# Fitting a helical minibinder to a PepSY domain-containing protein

How can a helix complement a surface where aromatic rings, charged groups and exposed backbone lie side by side? Burying nonpolar surface is generally favorable, but polar groups that lose their water need new partners. This site on a bacterial PepSY domain-containing protein poses that problem to a 94-residue minibinder. All structures and binding effects here, however plausible, are computed rather than measured.

Target sequence: MPDRTTLCVGDRIRLLAVPACDLAQREREIAAGNVNPNATATVIERIIANDPIVTIERVDKFGAAWFEVEFAEADGIHYHSLTILDDESWERLDP

Starting binder: SEEVEKLSPEEKKELAAAMKPILIGLIAEAREMVKHASLEEVEEILNEIEAILDEFAEIAHMLGDFELMVNYYQLYDQWRSVSKKYEVRKKREQ

The predicted pose of the binder on its target:
């Protein structure tokens, strides 16, 4: 199982899938009538479809590794800040 | 906070459950405000959301609660996205 505690700023990873918890959360929101075009699962699906390779931008005080992505939209650039989970949804790329 | 640290695990979970709808509502409000409200008003609500998010993250960490950590990560992204729009607008208006 991949271990996020070994990730450092500058490390590159490949996103392989949407984490199960994000899929479940989106399904709960839809069932509750709250459709969110910026749901984490939807953002991750878009990243994987466009370019699944991301770079770790920061590690927070809890040890979570974060990356950022930008999407060009009609009204400007939209930013998302996402973290890596201890699951099979990603893999580290060799330097 | 020291006061939150003293709460039982059950009390911590109840507090986090109460904070979640507050965060959702404030983020929705900030998302609308960033379009038209004054920069000062937007900065104020973004700072309020950040403070609540920080406490929510501390609670999730103290409990070791994976679901709460996931909630935190998702809400953080939503807040950060609005914060970035605020920064872009601020630079444009200066």
């Amino acid at each position: 199982m991949p271990d996020r505690t070994t990730l450092c700023v500058g490390d590159r990873i490949r996103l392989l899938a949407v984490p199960a918890c994000d899929l479940a959360q989106r399904e709960r929101e839809i069932a509750a009538g709250n459709v969110n075009p910026n749901a984490t699962a939807t953002v991750i699906e878009r990243i994987i479809a466009n370019d699944p390779i991301v770079t770790i931008e920061r590690v927070d005080k809890f040890g979570a590794a974060w990356f950022e992505v930008e999407f060009a939209e009609a009204d400007g650039i939209h930013y998302h800040s996402l973290t890596i989970l201890d699951d099979e949804s990603w893999e580290r790329l060799d330097p | 906070s020291e006061e939150v640290e003293k709460l039982s695990p059950e009390e911590k979970k109840e507090l986090a459950a109460a904070m979640k709808p507050i965060l959702i509502g404030l983020i929705a409000e900030a998302r609308e405000m960033v379009k038209h409200a004054s920069l000062e008003e937007v900065e104020e609500i973004l700072n309020e959301i950040e403070a609540i998010l920080d406490e929510f993250a501390e609670i999730a960490h103290m409990l070791g609660d994976f679901e709460l950590m996931v909630n935190y990560y998702q809400l953080y992204d939503q807040w950060r996205s609005v914060s970035k729009k605020y920064e872009v607008r601020k630079k444009r208006e200066q």

Binder helix 4 lies across the target's strands and reaches a target helix bearing C21 and Q25. Binder helix 3 meets the target loop containing K61 and F62. Every change is in the binder, and each mutant is compared with the parent sequence, meaning the best design so far.

## H61L

The modeled complex suggests that H61L greatly loosens binding. Both side chains touch target F62 from helix 3, although leucine gives up histidine's polar ring. Farther away, binder Q74 loses target D22 and Q25, so the cost may be partly indirect. H61 stays.

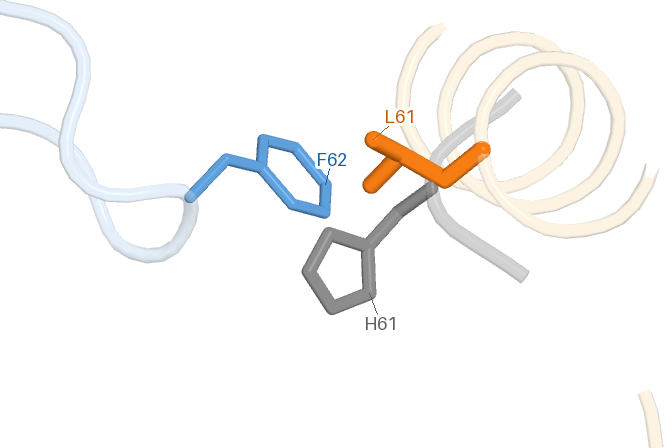
H61L beside target F62, with the old side chain gray, the new one orange and target residues blue. Throughout, dashed lines are the polar contacts of just the one model drawn; some don't hold up in repeat predictions, and the text doesn't count them.

## Y73D + R80K

The predicted effect of Y73D + R80K on binding is unfavorable. On helix 4, aspartate keeps tyrosine's contacts with target W66 and T83 but loses target L85 and the hydrogen bond to target R4. Lysine fails to reproduce arginine's salt bridge with target E68. Either change could be responsible, and neither is kept.

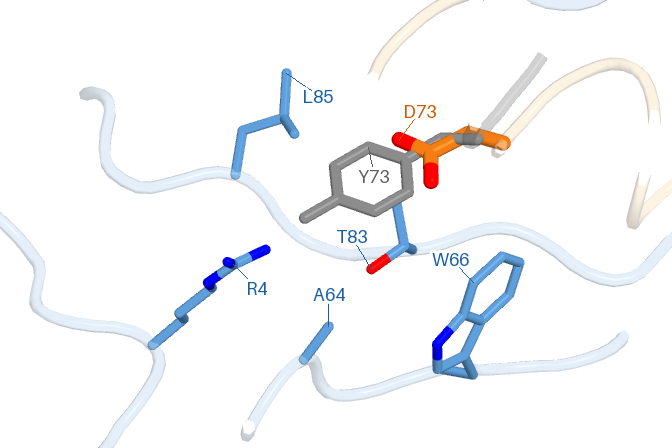
Y73D among target R4, W66, T83 and L85.

## N71T

N71T likely favors complex formation in the model. The helix 4 asparagine only grazes target Q25, and threonine makes no steady contact. The benefit may come through other residues: binder Q74 now hydrogen-bonds to target Q25, and binder K85 meets target Y79. This mutant becomes the parent sequence.

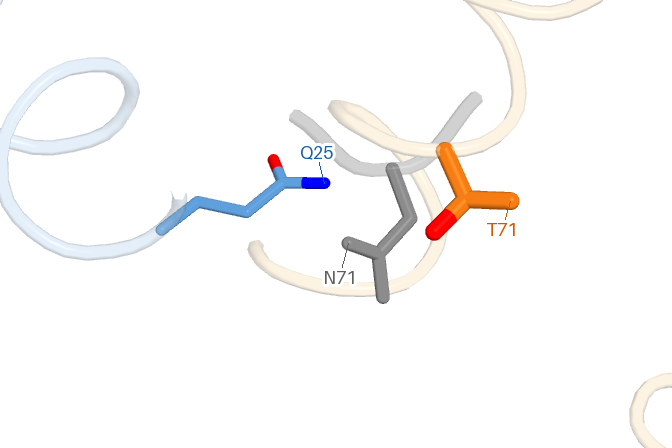
N71T near target Q25.

## E58D

E58D is expected to leave affinity about the same. The shorter acid on helix 3 retains the salt bridge to target K61 but loses contact with target F62, suggesting that this ring contact contributes little. The parent sequence keeps E58.

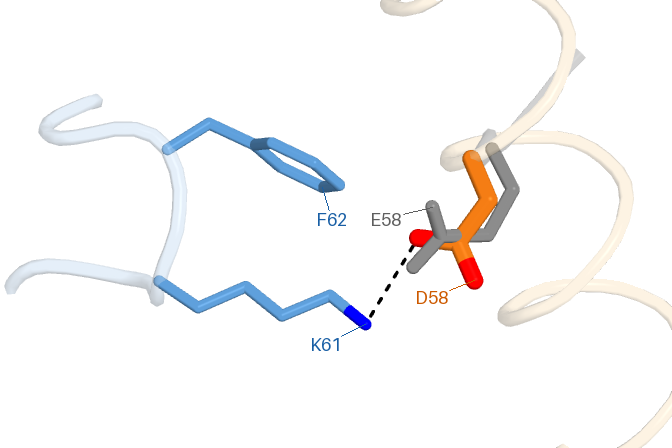
E58D beside target K61 and F62.

## Y72M

If Y72M is applied, predicted binding falls sharply. The helix 4 tyrosine merely brushes target W66, and methionine has no steady partner. These contacts do not explain so large a loss. Y72 stays.

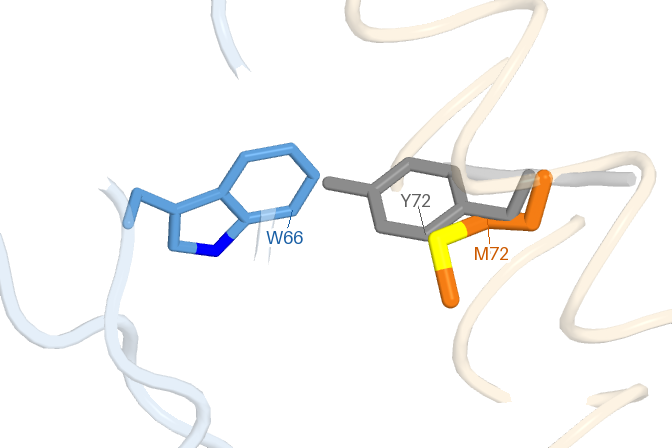
Y72M near target W66.

## V70L + K85H

According to the model, V70L + K85H likely enhances binding. Leucine rests against target C21, which the shorter valine scarcely reaches. Farther along helix 4, histidine preserves lysine's contact with target Y79 and adds a hydrogen bond to the backbone of target I77. Binder E67 also gains a hydrogen bond to target Q25. Credit cannot be divided, and both changes enter the parent sequence.

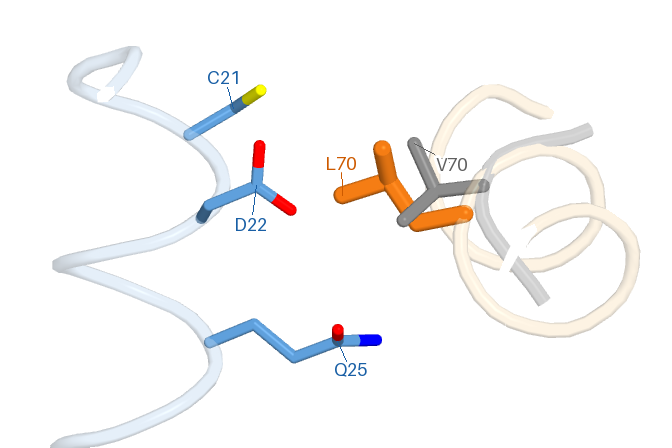
V70L beside target C21, D22 and Q25.

## Y72M + Y73L + H85N

Modeling suggests that Y72M + Y73L + H85N loosens binding substantially. Methionine again lacks a steady contact, leucine loses tyrosine's reach to target L85, and asparagine drops the backbone hydrogen bond to target I77. Binder E58 also loses its salt bridge. Y72M is damaging alone and might suffice to explain the result. All three are discarded.

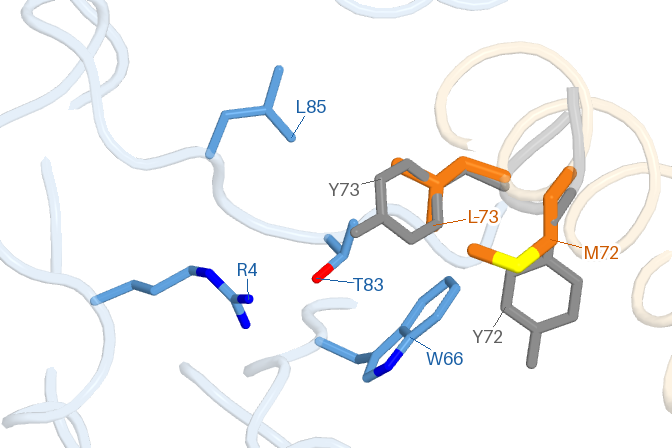
Y73L and Y72M with target R4, W66, T83 and L85.

## E67N + S81V + K84R

For E67N + S81V + K84R, the computed verdict is strongly unfavorable. Neutral asparagine loses glutamate's salt bridge to target R28 and hydrogen bond to target Q25. Valine touches target H78 and H80 in place of Y79, while arginine preserves lysine's contacts with target E68 and Y79. The lost charge pair is a plausible cause, but it is not isolated. The parent sequence stands.

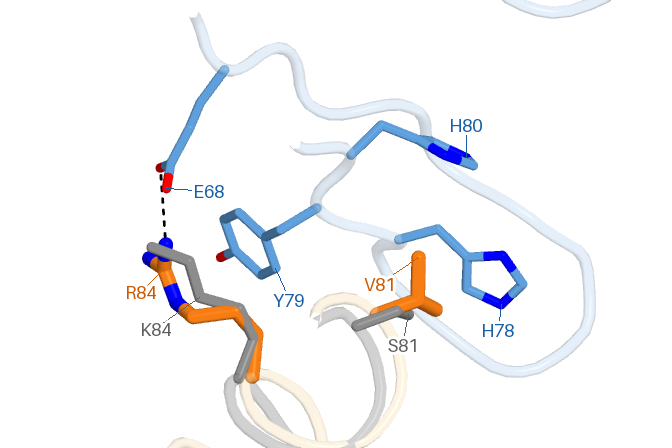
K84R and S81V with target E68, H78, Y79 and H80.

## E58D + D77G

E58D + D77G likely disfavors complex formation, by a large computed margin. Binder D77, midway along helix 4, hydrogen-bonds to target H80 and the backbone of target S81. Glycine loses these bonds and generally destabilizes helices. Binder D58 also slips from target K61 here, but its earlier neutrality points toward D77G as the main cause. Neither is kept.

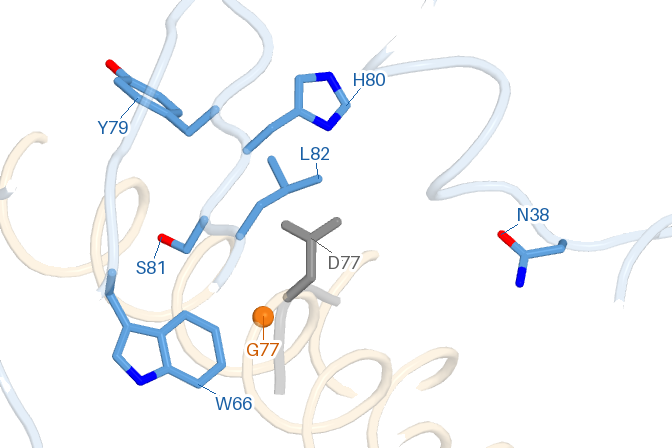
D77G near target W66, H80, S81 and L82.

## Y76W

Y76W is expected to leave affinity essentially intact. Tryptophan on helix 4 still lies against target R58 and W66, but loses the hydrogen bond to that arginine and the contact with target S81. Its larger ring may compensate. Y76 stays.

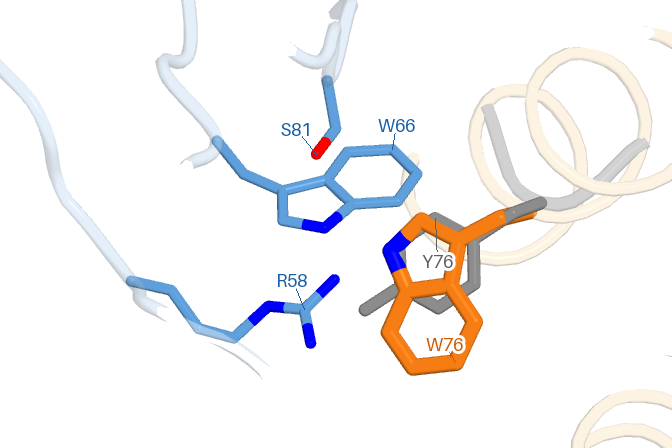
Y76W beside target R58, W66 and S81.

## D77N + R80E

With D77N + R80E, predicted binding drops steeply. Asparagine preserves aspartate's hydrogen bonds, whereas glutamate replaces the salt bridge to target E68 with a like-charge pairing. Repulsion is the natural inference, although neutralizing binder D77 may also cost something. Both are discarded.

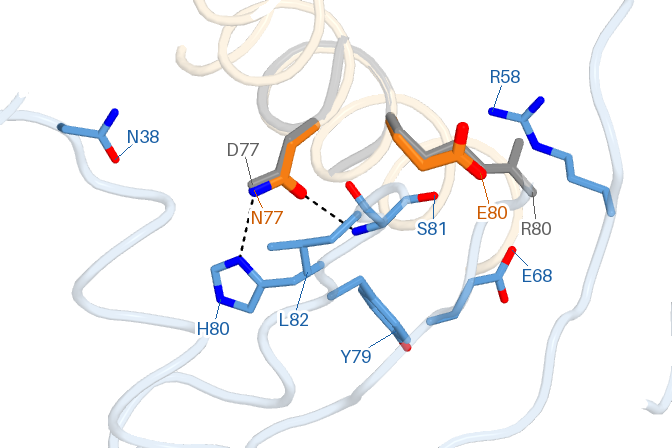
D77N and R80E with target R58, E68, H80 and S81.

## F66M + M69Y + Y73I

The model indicates that F66M + M69Y + Y73I likely enhances binding. Along helix 4, M66 keeps target C21 and I73 keeps target W66 and T83, but both give up the old rings' contact with target L85. Binder Y69 now covers that leucine from a previously unengaged position, and binder E67 engages target Q25 more fully. The redistributed nonpolar contacts may fit better as a set. All three join the parent sequence.

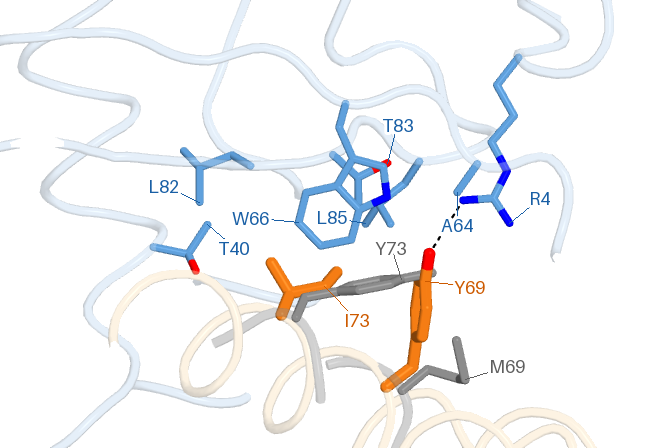
Y73I and M69Y among target W66, T83 and L85.

## K20I + L70F

In the modeled complex, K20I + L70F greatly loosens binding. Binder position 20, on helix 2, has no steady target contact either way. Phenylalanine keeps target C21 but loses leucine's contacts with target D22 and Q25, and binder E67 loses its hydrogen bonds to that glutamine. The ring may be too bulky, though K20I could also contribute. Neither is kept.

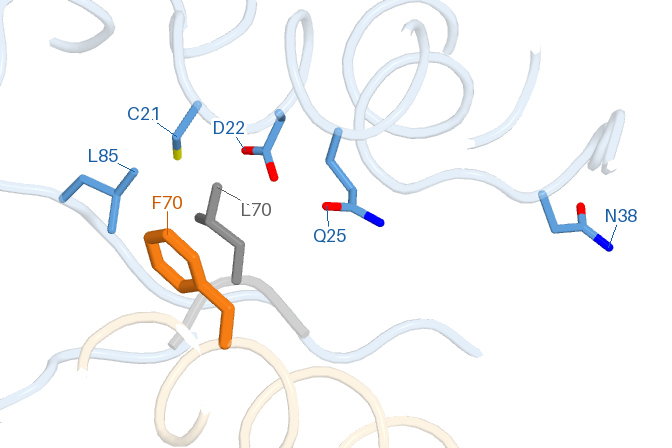
L70F beside target C21, D22 and Q25.

## D77Q + H85G

The prediction for D77Q + H85G is strongly unfavorable. Glutamine still hydrogen-bonds to target H80 but loses target S81 and L82, including the backbone bond, perhaps because it is too long. Glycine removes histidine's contact with target Y79. Either loss could matter, and the parent sequence stands.

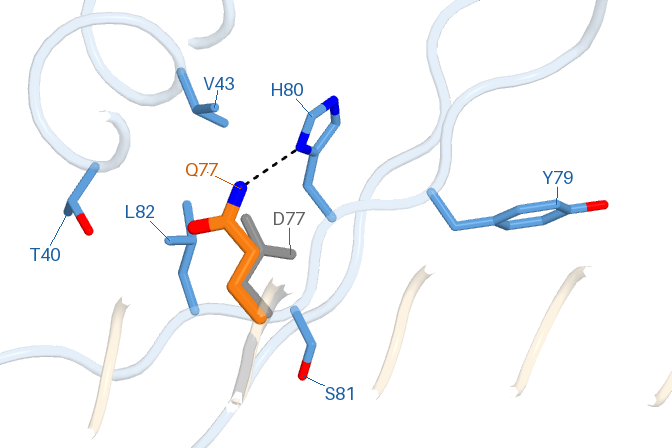
D77Q near target H80, S81 and L82.

## E58D in the current parent sequence

E58D likely leaves modeled complex formation largely unaffected. As in the earlier single mutant, aspartate holds target K61 and releases target F62, so charge appears more important than length. E58 stays.

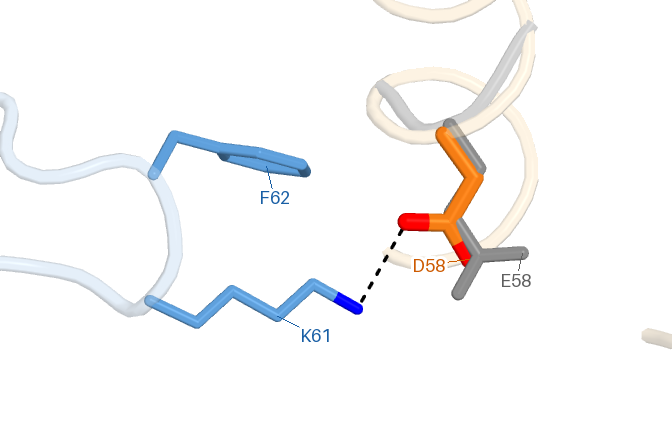
E58D with target K61 and F62.

## E58Y + L70G + K84L

E58Y + L70G + K84L is expected to lower affinity greatly. Tyrosine and leucine remove the salt bridges to target K61 and E68, respectively, while glycine gives up nearly all of L70's contact with the target helix. These simultaneous losses cannot be ranked, and none of the changes is kept.

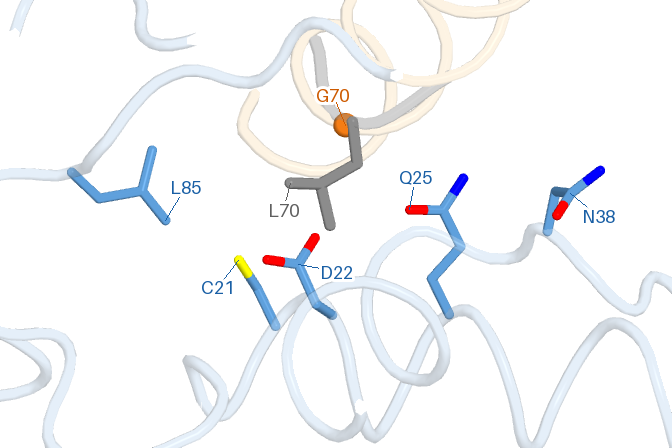
L70G near target C21, D22 and Q25.

## E67D

If E67D is applied, predicted binding stays roughly flat. Aspartate retains the salt bridge to target R28 and the backbone hydrogen bond with target Q25. It loses the other contacts with that glutamine but also avoids the like charge of target E29, possibly an even trade. E67 stays.

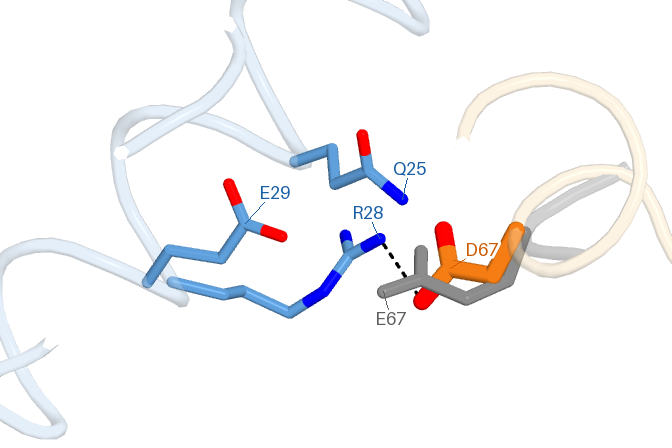
E67D beside target Q25, R28 and E29.

## Y76D

By the model's account, Y76D likely has little effect on binding. Aspartate replaces tyrosine's hydrogen bond to target R58 with a salt bridge and still touches target W66. Binder R80, however, loses its bridge to target E68 and sits near the positive target R58, which may cancel any gain. Y76 stays.

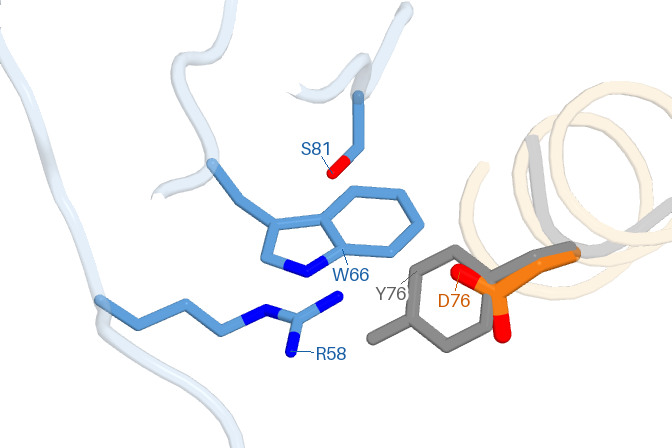
Y76D beside target R58, W66 and S81.

## What this target wants from a binder

The best design carries F66M + M69Y + V70L + N71T + Y73I + K85H. It is predicted to bind far better than the start, with a confidently modeled interface.

Final binder: SEEVEKLSPEEKKELAAAMKPILIGLIAEAREMVKHASLEEVEEILNEIEAILDEFAEIAHMLGDMELYLTYIQLYDQWRSVSKHYEVRKKREQ

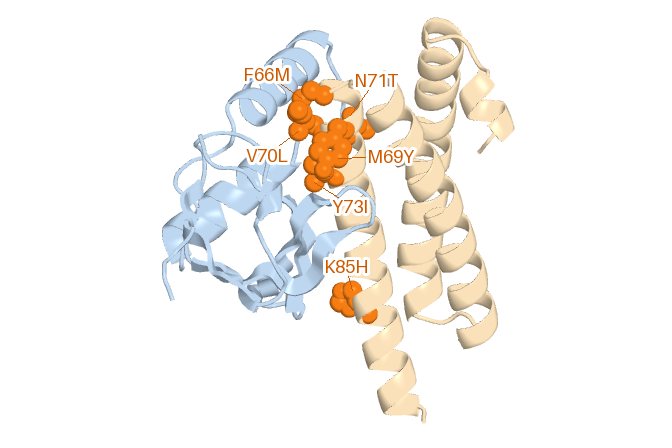
The final complex, with the target pale blue, the binder pale orange and side chains that differ from the start as orange spheres.

The predictions favor an interface carried by binder helix 4. Its nonpolar face places M66 and L70 against target C21, Y69 against target L85, and Y72 and I73 against target W66. Its polar groups include T71 and Q74 near target Q25, a short hydrogen-bond acceptor at 77 for target H80 and S81, and H85 beside target Y79.

They also favor complementary charges: acids of either length at binder 58 and 67 for target K61 and R28, and bases at binder 80 and 84 near target E68. Binder position 76 is permissive, accepting tyrosine, tryptophan or aspartate.

The clearest changes to avoid are H61L and Y72M, each predicted to be costly alone. Combined mutants argue, less conclusively, against glycine or phenylalanine at binder 70, glycine or glutamine at binder 77, and an acid at binder 80.